# Fitting a minibinder to SixA

The site on the bacterial phosphohistidine phosphatase SixA poses a mixed chemical problem. It presents a strand edge with backbone groups available for hydrogen bonding, beside hydrophobic side chains and lysine-bearing loops. A binder has to cover the greasy surface without stranding the polar groups around it.

Target sequence: MQLYFLRHGEADWPDWKKSDDERPLTKPGKKEMHEVGAFLARLKVRPDLILTSPLPRASQTAEIAAEHLKSKCREDKRLAPGFGPAELEELSRKYSVESLMVVGHEPDFTKTISALTGASLKLSKAGVALVDVDLSSRKGRLLWLFPPKVTKK

Starting 70-residue minibinder: MVEKELREMFKGLDTPDNRIIEAREITEEEFKKEEPDVAPSAKGLRFFVVVFQKDDGSRKSVYFIKVEKR

Predicted complex (target, then binder):
Amino acid sequence: MQLYFLRHGEADWPDWKKSDDERPLTKPGKKEMHEVGAFLARLKVRPDLILTSPLPRASQTAEIAAEHLKSKCREDKRLAPGFGPAELEELSRKYSVESLMVVGHEPDFTKTISALTGASLKLSKAGVALVDVDLSSRKGRLLWLFPPKVTKK
Amino acid sequence: MVEKELREMFKGLDTPDNRIIEAREITEEEFKKEEPDVAPSAKGLRFFVVVFQKDDGSRKSVYFIKVEKR
């Protein structure tokens, strides 16, 4: 199974007064996610399904990605903070697809990728990694990682 | 060989108004200079850059990681 890990975009609001869980994407965060989504679409990234944490910053990220990648998108509570290898196993049993994108949070994704592959890599906000997962062995191979800054320098 | 593989991987982005002008393997030091927050630590990591030339004369560089197939 091809498994894409997409960390939610920027949601850093100065003086945020509501629950941390309620933080949506910022306006720059939405703009960046449109750029990342367009980049992935042109790179021929076409997940059969996108699953997202129900937290607004993640679900908004997933909606933008789904628009560009022309993929179905669903919320799944297993992707909320606390996601790990056990939750991934449950998702893979519930959603039988060849390619899956999961949208969620750090440090959960760094820890999960490490458990699957042994690689230690940090996903910045809007960062994406691809892992080729053998579901029977619970082992994976990191294929690539794109940092969120797909911009010129 | 590496350049040909990278051009194939990015062919969907290689257009008349966004052309690949450079595609090569780079050192870990060069990658860390451009993407310090990734903090990679694993065996078999390879680092790459693809540079695009836009119609307006500007350039866009994409730095990324791939893992050796072994």

All structures here are computer models, and all binding effects are predicted from them, not measured.

At the start, the binder's third strand pairs with the target's through I65 and V67. Binder M9, F10, L13, V62 and F64 cover a patch formed by target F39, L43, W144 and F146, while a binder loop runs along target A119 to K122.

## Step 1: M9L/E35Y

Predicted affinity after M9L/E35Y is reduced. Binder M9, in the first helix, lay against target W144 and F146, and loop residue E35 against target P147. The variant has no reliable placement, so contacts cannot show whether the branched leucine or the bulky tyrosine is responsible. Neither is kept.

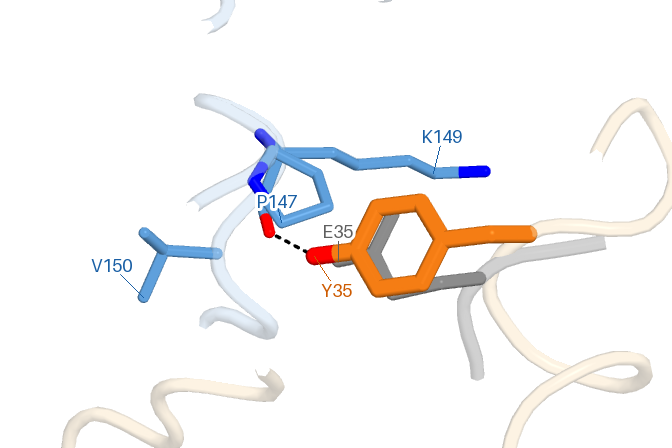
E35Y near target P147, K149 and V150, with the old side chain gray, the new one orange and target residues blue. Here and below, any dashes link polar atoms that lie close in one sampled model; some don't hold up in repeat predictions, and the text doesn't count them.

## Step 2: K54Q/K69Y

With K54Q/K69Y, the modelled interaction is reinforced, and both are carried forward. Near the binder's C-terminus, K69 only grazed target R141, a like charge. Y69 rests against that arginine and hydrogen-bonds to the backbone of target L142. Position 54, in the second strand, makes no lasting contact either way, so tyrosine is the likelier contributor, though it is not tested alone.

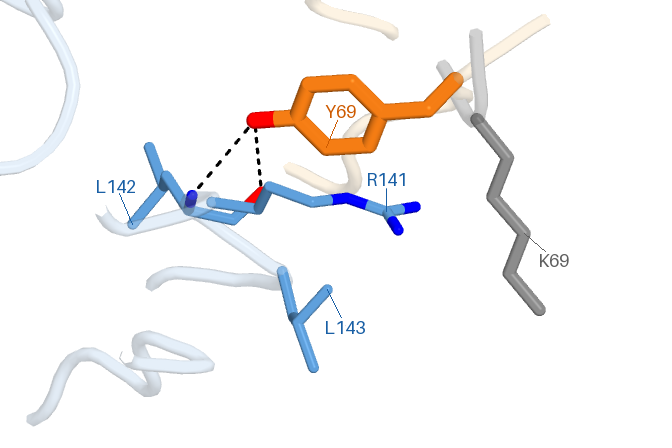
K69Y beside target R141, L142 and L143.

## Step 3: L13H/Y69F

In predicted binding, L13H/Y69F is neither a gain nor a loss. Binder L13 lay against target F39 and R42. Histidine retains these, reaches target L43 and hydrogen-bonds to the F39 backbone, while binder K66 picks up target W144. F69, lacking the hydroxyl, loses the tyrosine's contacts. Gains and losses may cancel, and the best design so far stands.

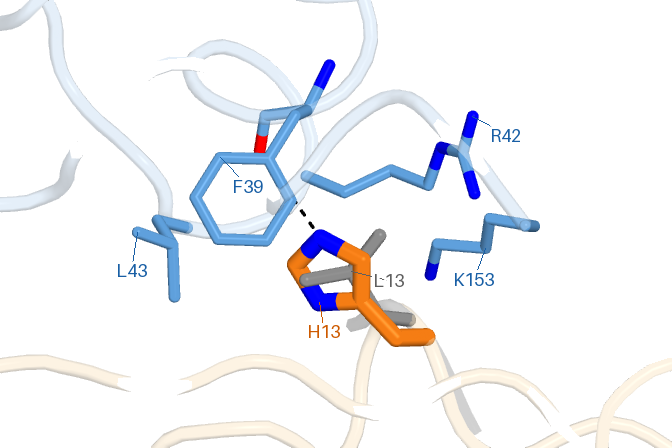
L13H among target F39, R42, L43 and K153.

## Step 4: E34A/I65N

E34A/I65N yields a much looser predicted binder, with no dependable docking, and is dropped. Binder E34, in the second helix, brushed target K149, and I65 paired backbones with target L145. Asparagine favors strands less than isoleucine and brings a polar group among leucines, which may matter alongside the lost charge at 34.

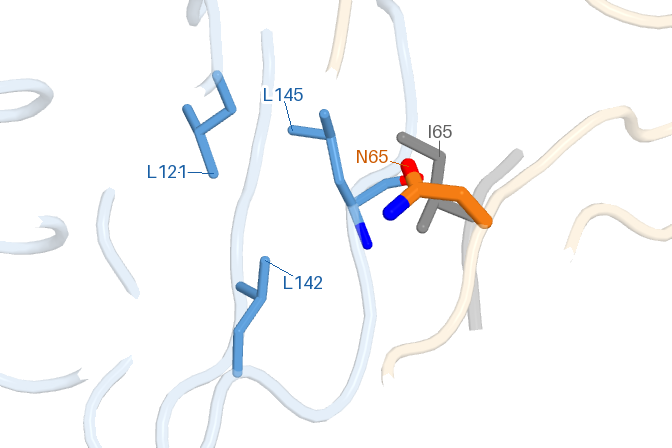
I65N near target L121, L142 and L145.

## Step 5: I65R/Y69F

Computed affinity after I65R/Y69F is sharply reduced, and both are discarded. With no trustworthy complex, neither binder I65's pairing with target L145 nor Y69's bond to target L142 can be traced. Y69F was tolerated alongside L13H, so suspicion falls on arginine. Both replacements at 65 suggest that this spot prefers a nonpolar strand former.

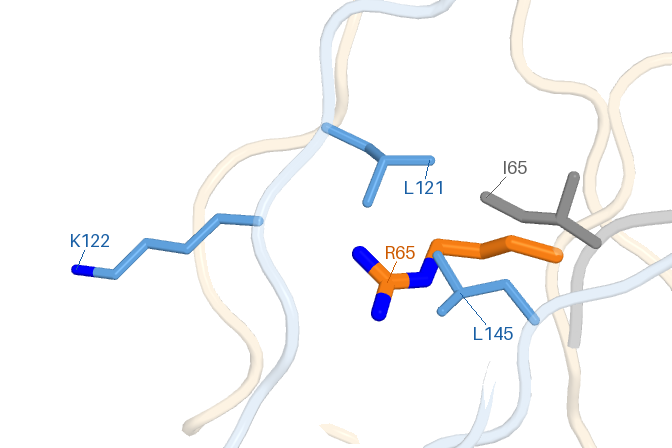
I65R near target L121, K122 and L145.

## Step 6: A42W/F64W

A42W/F64W severely undermines the predicted interaction and is set aside. Binder A42, in the loop, sat against target A119, and F64, in the third strand, against target F146. The variant finds no convincing position. Either tryptophan could be too large for the space it inherits.

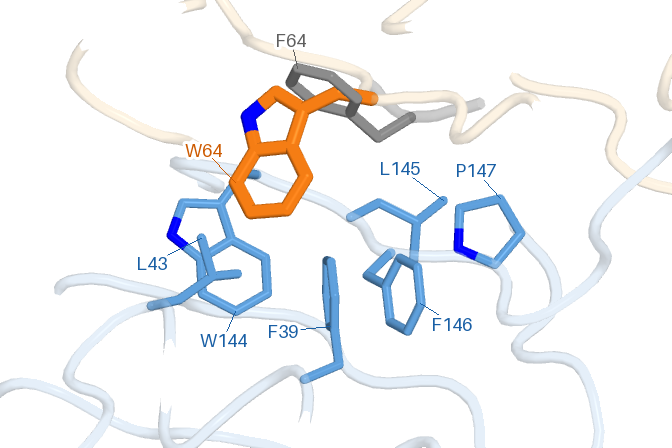
F64W among target F39, L43, W144 and F146.

## Step 7: F10I/E35K

For predicted binding, F10I/E35K is a large setback, and neither stays. Binder F10 spanned target F39, L43 and F146, while E35 lay against target P147 and K149. No credible complex emerges. Isoleucine lacks the ring's reach, and lysine puts a positive charge near K149, so either could be costly.

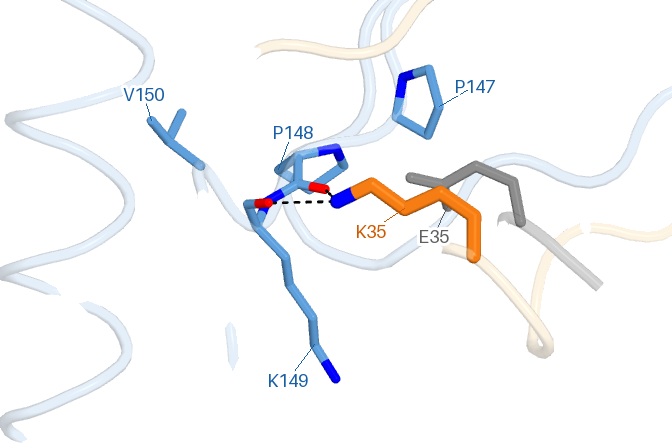
E35K beside target P147, P148, K149 and V150.

## Step 8: E34D/S61E

E34D/S61E gives a looser binder in the model and is not retained. Binder D34 skims target K149, as E34 did. In the third strand, S61 grazed target K149 and K152, whereas E61 meets target K153. Elsewhere, binder V38 loses its backbone bond to target K122 and its contact with L145, perhaps outweighing the benefit of an acid near lysines.

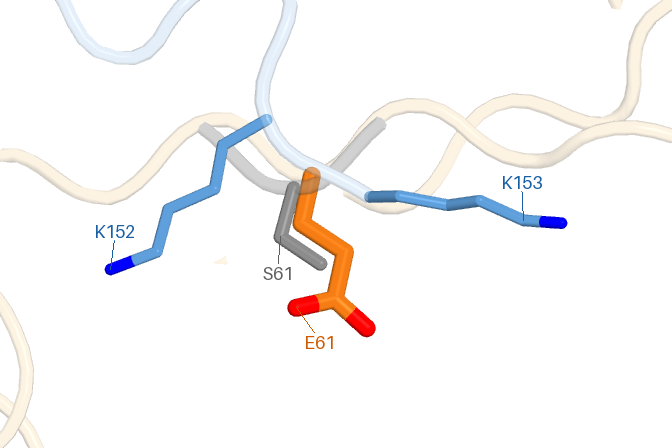
S61E near target K152 and K153.

## Step 9: V38L/S61R/V67R

Expected affinity after V38L/S61R/V67R falls steeply, and all three are dropped. Binder V38 bonded to the target K122 backbone and touched L145 and P147. Binder V67 paired with target L143 and lay against L142. The variant cannot be placed reliably. Leucine may crowd the loop, R61 would face target lysines, and R67 replaces a hydrophobic contact with a charge.

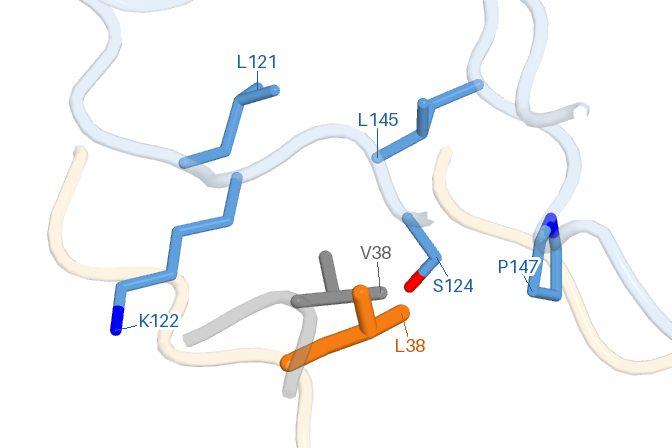
V38L among target L121, K122, L145 and P147.

## Step 10: A39Q/K43E

A39Q/K43E strengthens the predicted interaction, and both join the best design so far. In the binder loop, A39 only brushed target S120 and L121. The longer Q39 lies along target K122 and hydrogen-bonds to it, a natural role for an amide beside lysine. Binder position 43 has no steady partner before or after, although its charge reversal could help at a distance.

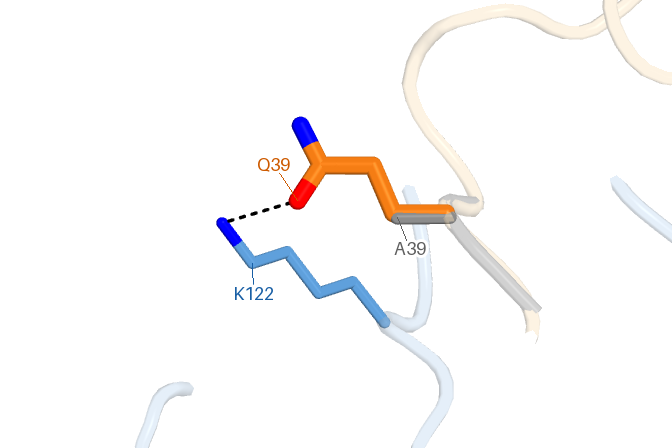
A39Q beside target K122.

## Step 11: Q39P/Y69K

In computed binding, Q39P/Y69K is a major loss and is rejected. Binder P39 gives up glutamine's hold on target K122, merely skimming S120 and L121. The neighboring V38 loses its backbone bond too, possibly because proline constrains the loop. Binder K69 still touches target R141 but lacks tyrosine's bond to L142. The result fits the earlier gains at both positions without separating them.

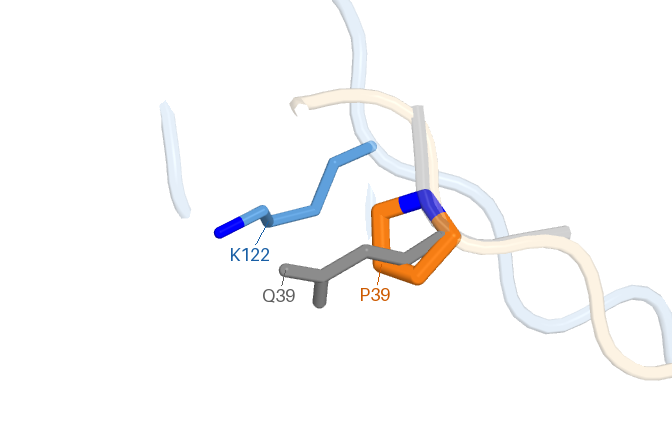
Q39P beside target K122.

## Step 12: V38Y/K60N

V38Y/K60N yields a weaker predicted binder and is left behind. Binder Y38 touches target K122 and bonds to its backbone, but loses valine's contact with L145. Binder Q39 lets go of K122, and V67 loses its backbone bond to target L143, suggesting that the ring disturbs the fit. In the third strand, N60 loses even lysine's faint contact with target T151.

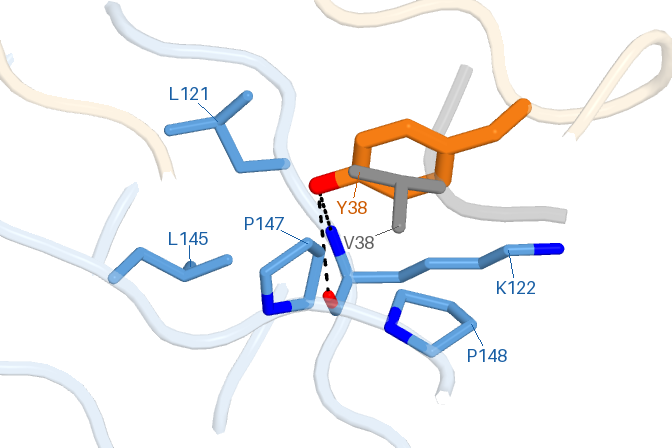
V38Y near target K122, L145 and P147, with the old binder overlaid on the new pose.

## Step 13: M1D/L45I/K60H

Predicted affinity after M1D/L45I/K60H is greatly improved, and all three are kept. Where binder K60 grazed target T151, H60 hydrogen-bonds to the V150 backbone and rests against T151 and K152. A largely neutral ring plausibly suits this lysine-rich tail better than another positive charge.

Binder position 1 stays clear of the target, and I45 loses leucine's slight contact with target L142. Meanwhile, binder I65 gains packing against target L145, and Y69 against L142. Histidine offers the most direct explanation, but its share is not isolated.

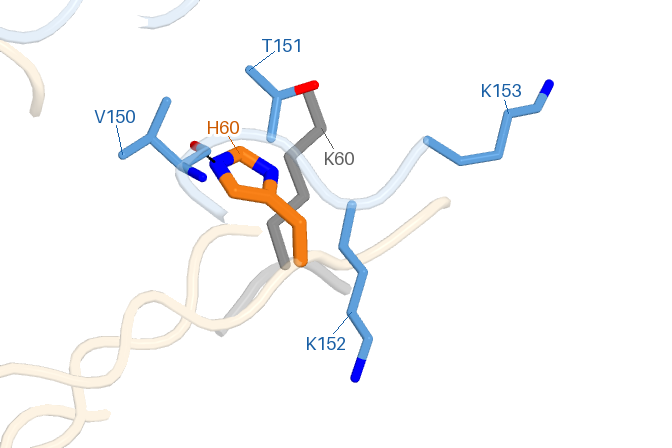
K60H beside target V150, T151, K152 and K153.

## Step 14: G12E/L13I/V38A

G12E/L13I/V38A badly undermines the modelled interaction, so none is adopted. In the binder's first helix, G12 grazed target R42, and E12 meets K44 instead. I13 keeps target R42 but loses F39 and L43. Binder A38 retains its backbone bond but no longer reaches target L145. Binder Q39 also releases target K122, and E34 loses a backbone bond to target K149. Thinner hydrophobic coverage is a plausible cause.

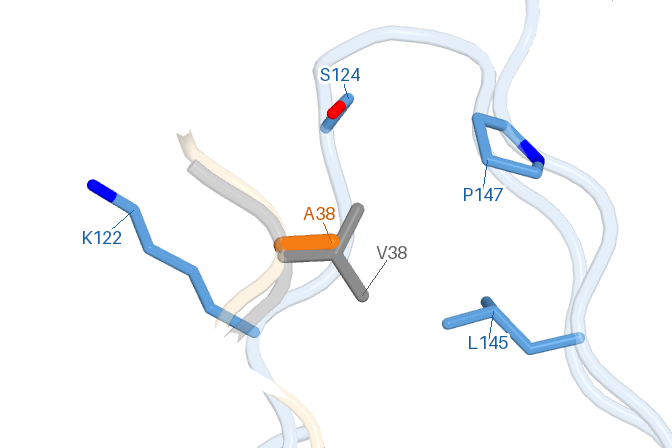
V38A near target K122, S124, L145 and P147.

## Step 15: V38D/V62A/K66T

For expected binding, V38D/V62A/K66T is a long way backward and is discarded. Binder D38 only skims target K122, losing valine's backbone bond and L145 contact. A62 keeps target V150 but loses F39 and F146, while T66 settles against target L143, which lysine only brushed.

The binder shifts, gaining contacts that include a salt bridge from its E35 to target K149. However, binder F10 leaves target F39, and Q39 loses its bond to target K122. The new contacts apparently cannot compensate.

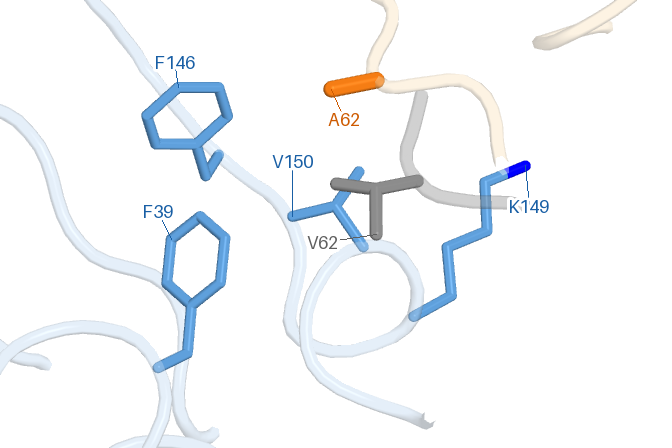
V62A among target F39, F146, K149 and V150.

## Step 16: F10Y/E35I/P40E

F10Y/E35I/P40E produces a far looser predicted binder, with no reliable placement, and is dropped. Tyrosine adds a hydroxyl where binder F10 met target F39, L43 and F146. Isoleucine removes binder E35's charge beside target P147, and glutamate relaxes the binder loop where P40 skimmed target S120 and L121. Any of these could contribute.

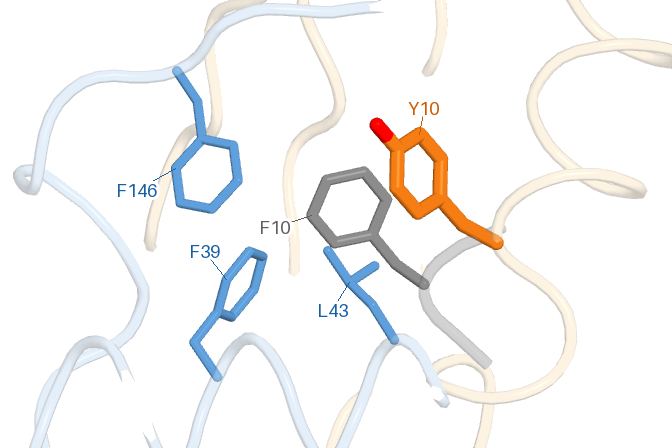
F10Y among target F39, L43 and F146.

## The final design

The best design overall comes from step 13 and carries M1D/A39Q/K43E/L45I/K54Q/K60H/K69Y. It is predicted to bind far better than the start, with a confidently modelled interface.

Final sequence: DVEKELREMFKGLDTPDNRIIEAREITEEEFKKEEPDVQPSAEGIRFFVVVFQQDDGSRHSVYFIKVEYR

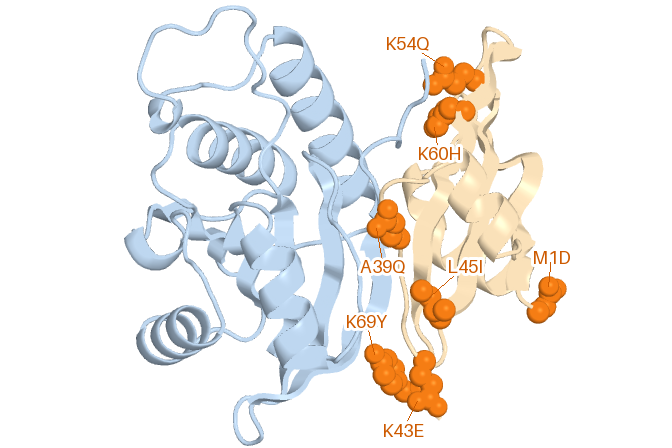
The final complex, with the target pale blue, the binder pale orange and side chains that differ from the start as orange spheres.

## What SixA wants from a binder

The predictions favor a hydrophobic center, with binder F10, L13, V62 and F64 covering target F39, L43 and F146, and nonpolar I65 and V67 pairing with the target strand. Valine at binder position 38 seems well sized to reach target L145 while bonding to the K122 backbone.

Around that center, they favor side chains that both pack and hydrogen-bond: binder Q39 at target K122, H60 at V150 to K152, and Y69 at R141 and L142.

They disfavor designs that put polar residues at binder 65 or 67, tryptophans at 42 and 64, or proline at 39, and those that shrink 62 or replace F10, E35 or V38. Because every substitution came with others, these preferences remain inferences about individual positions.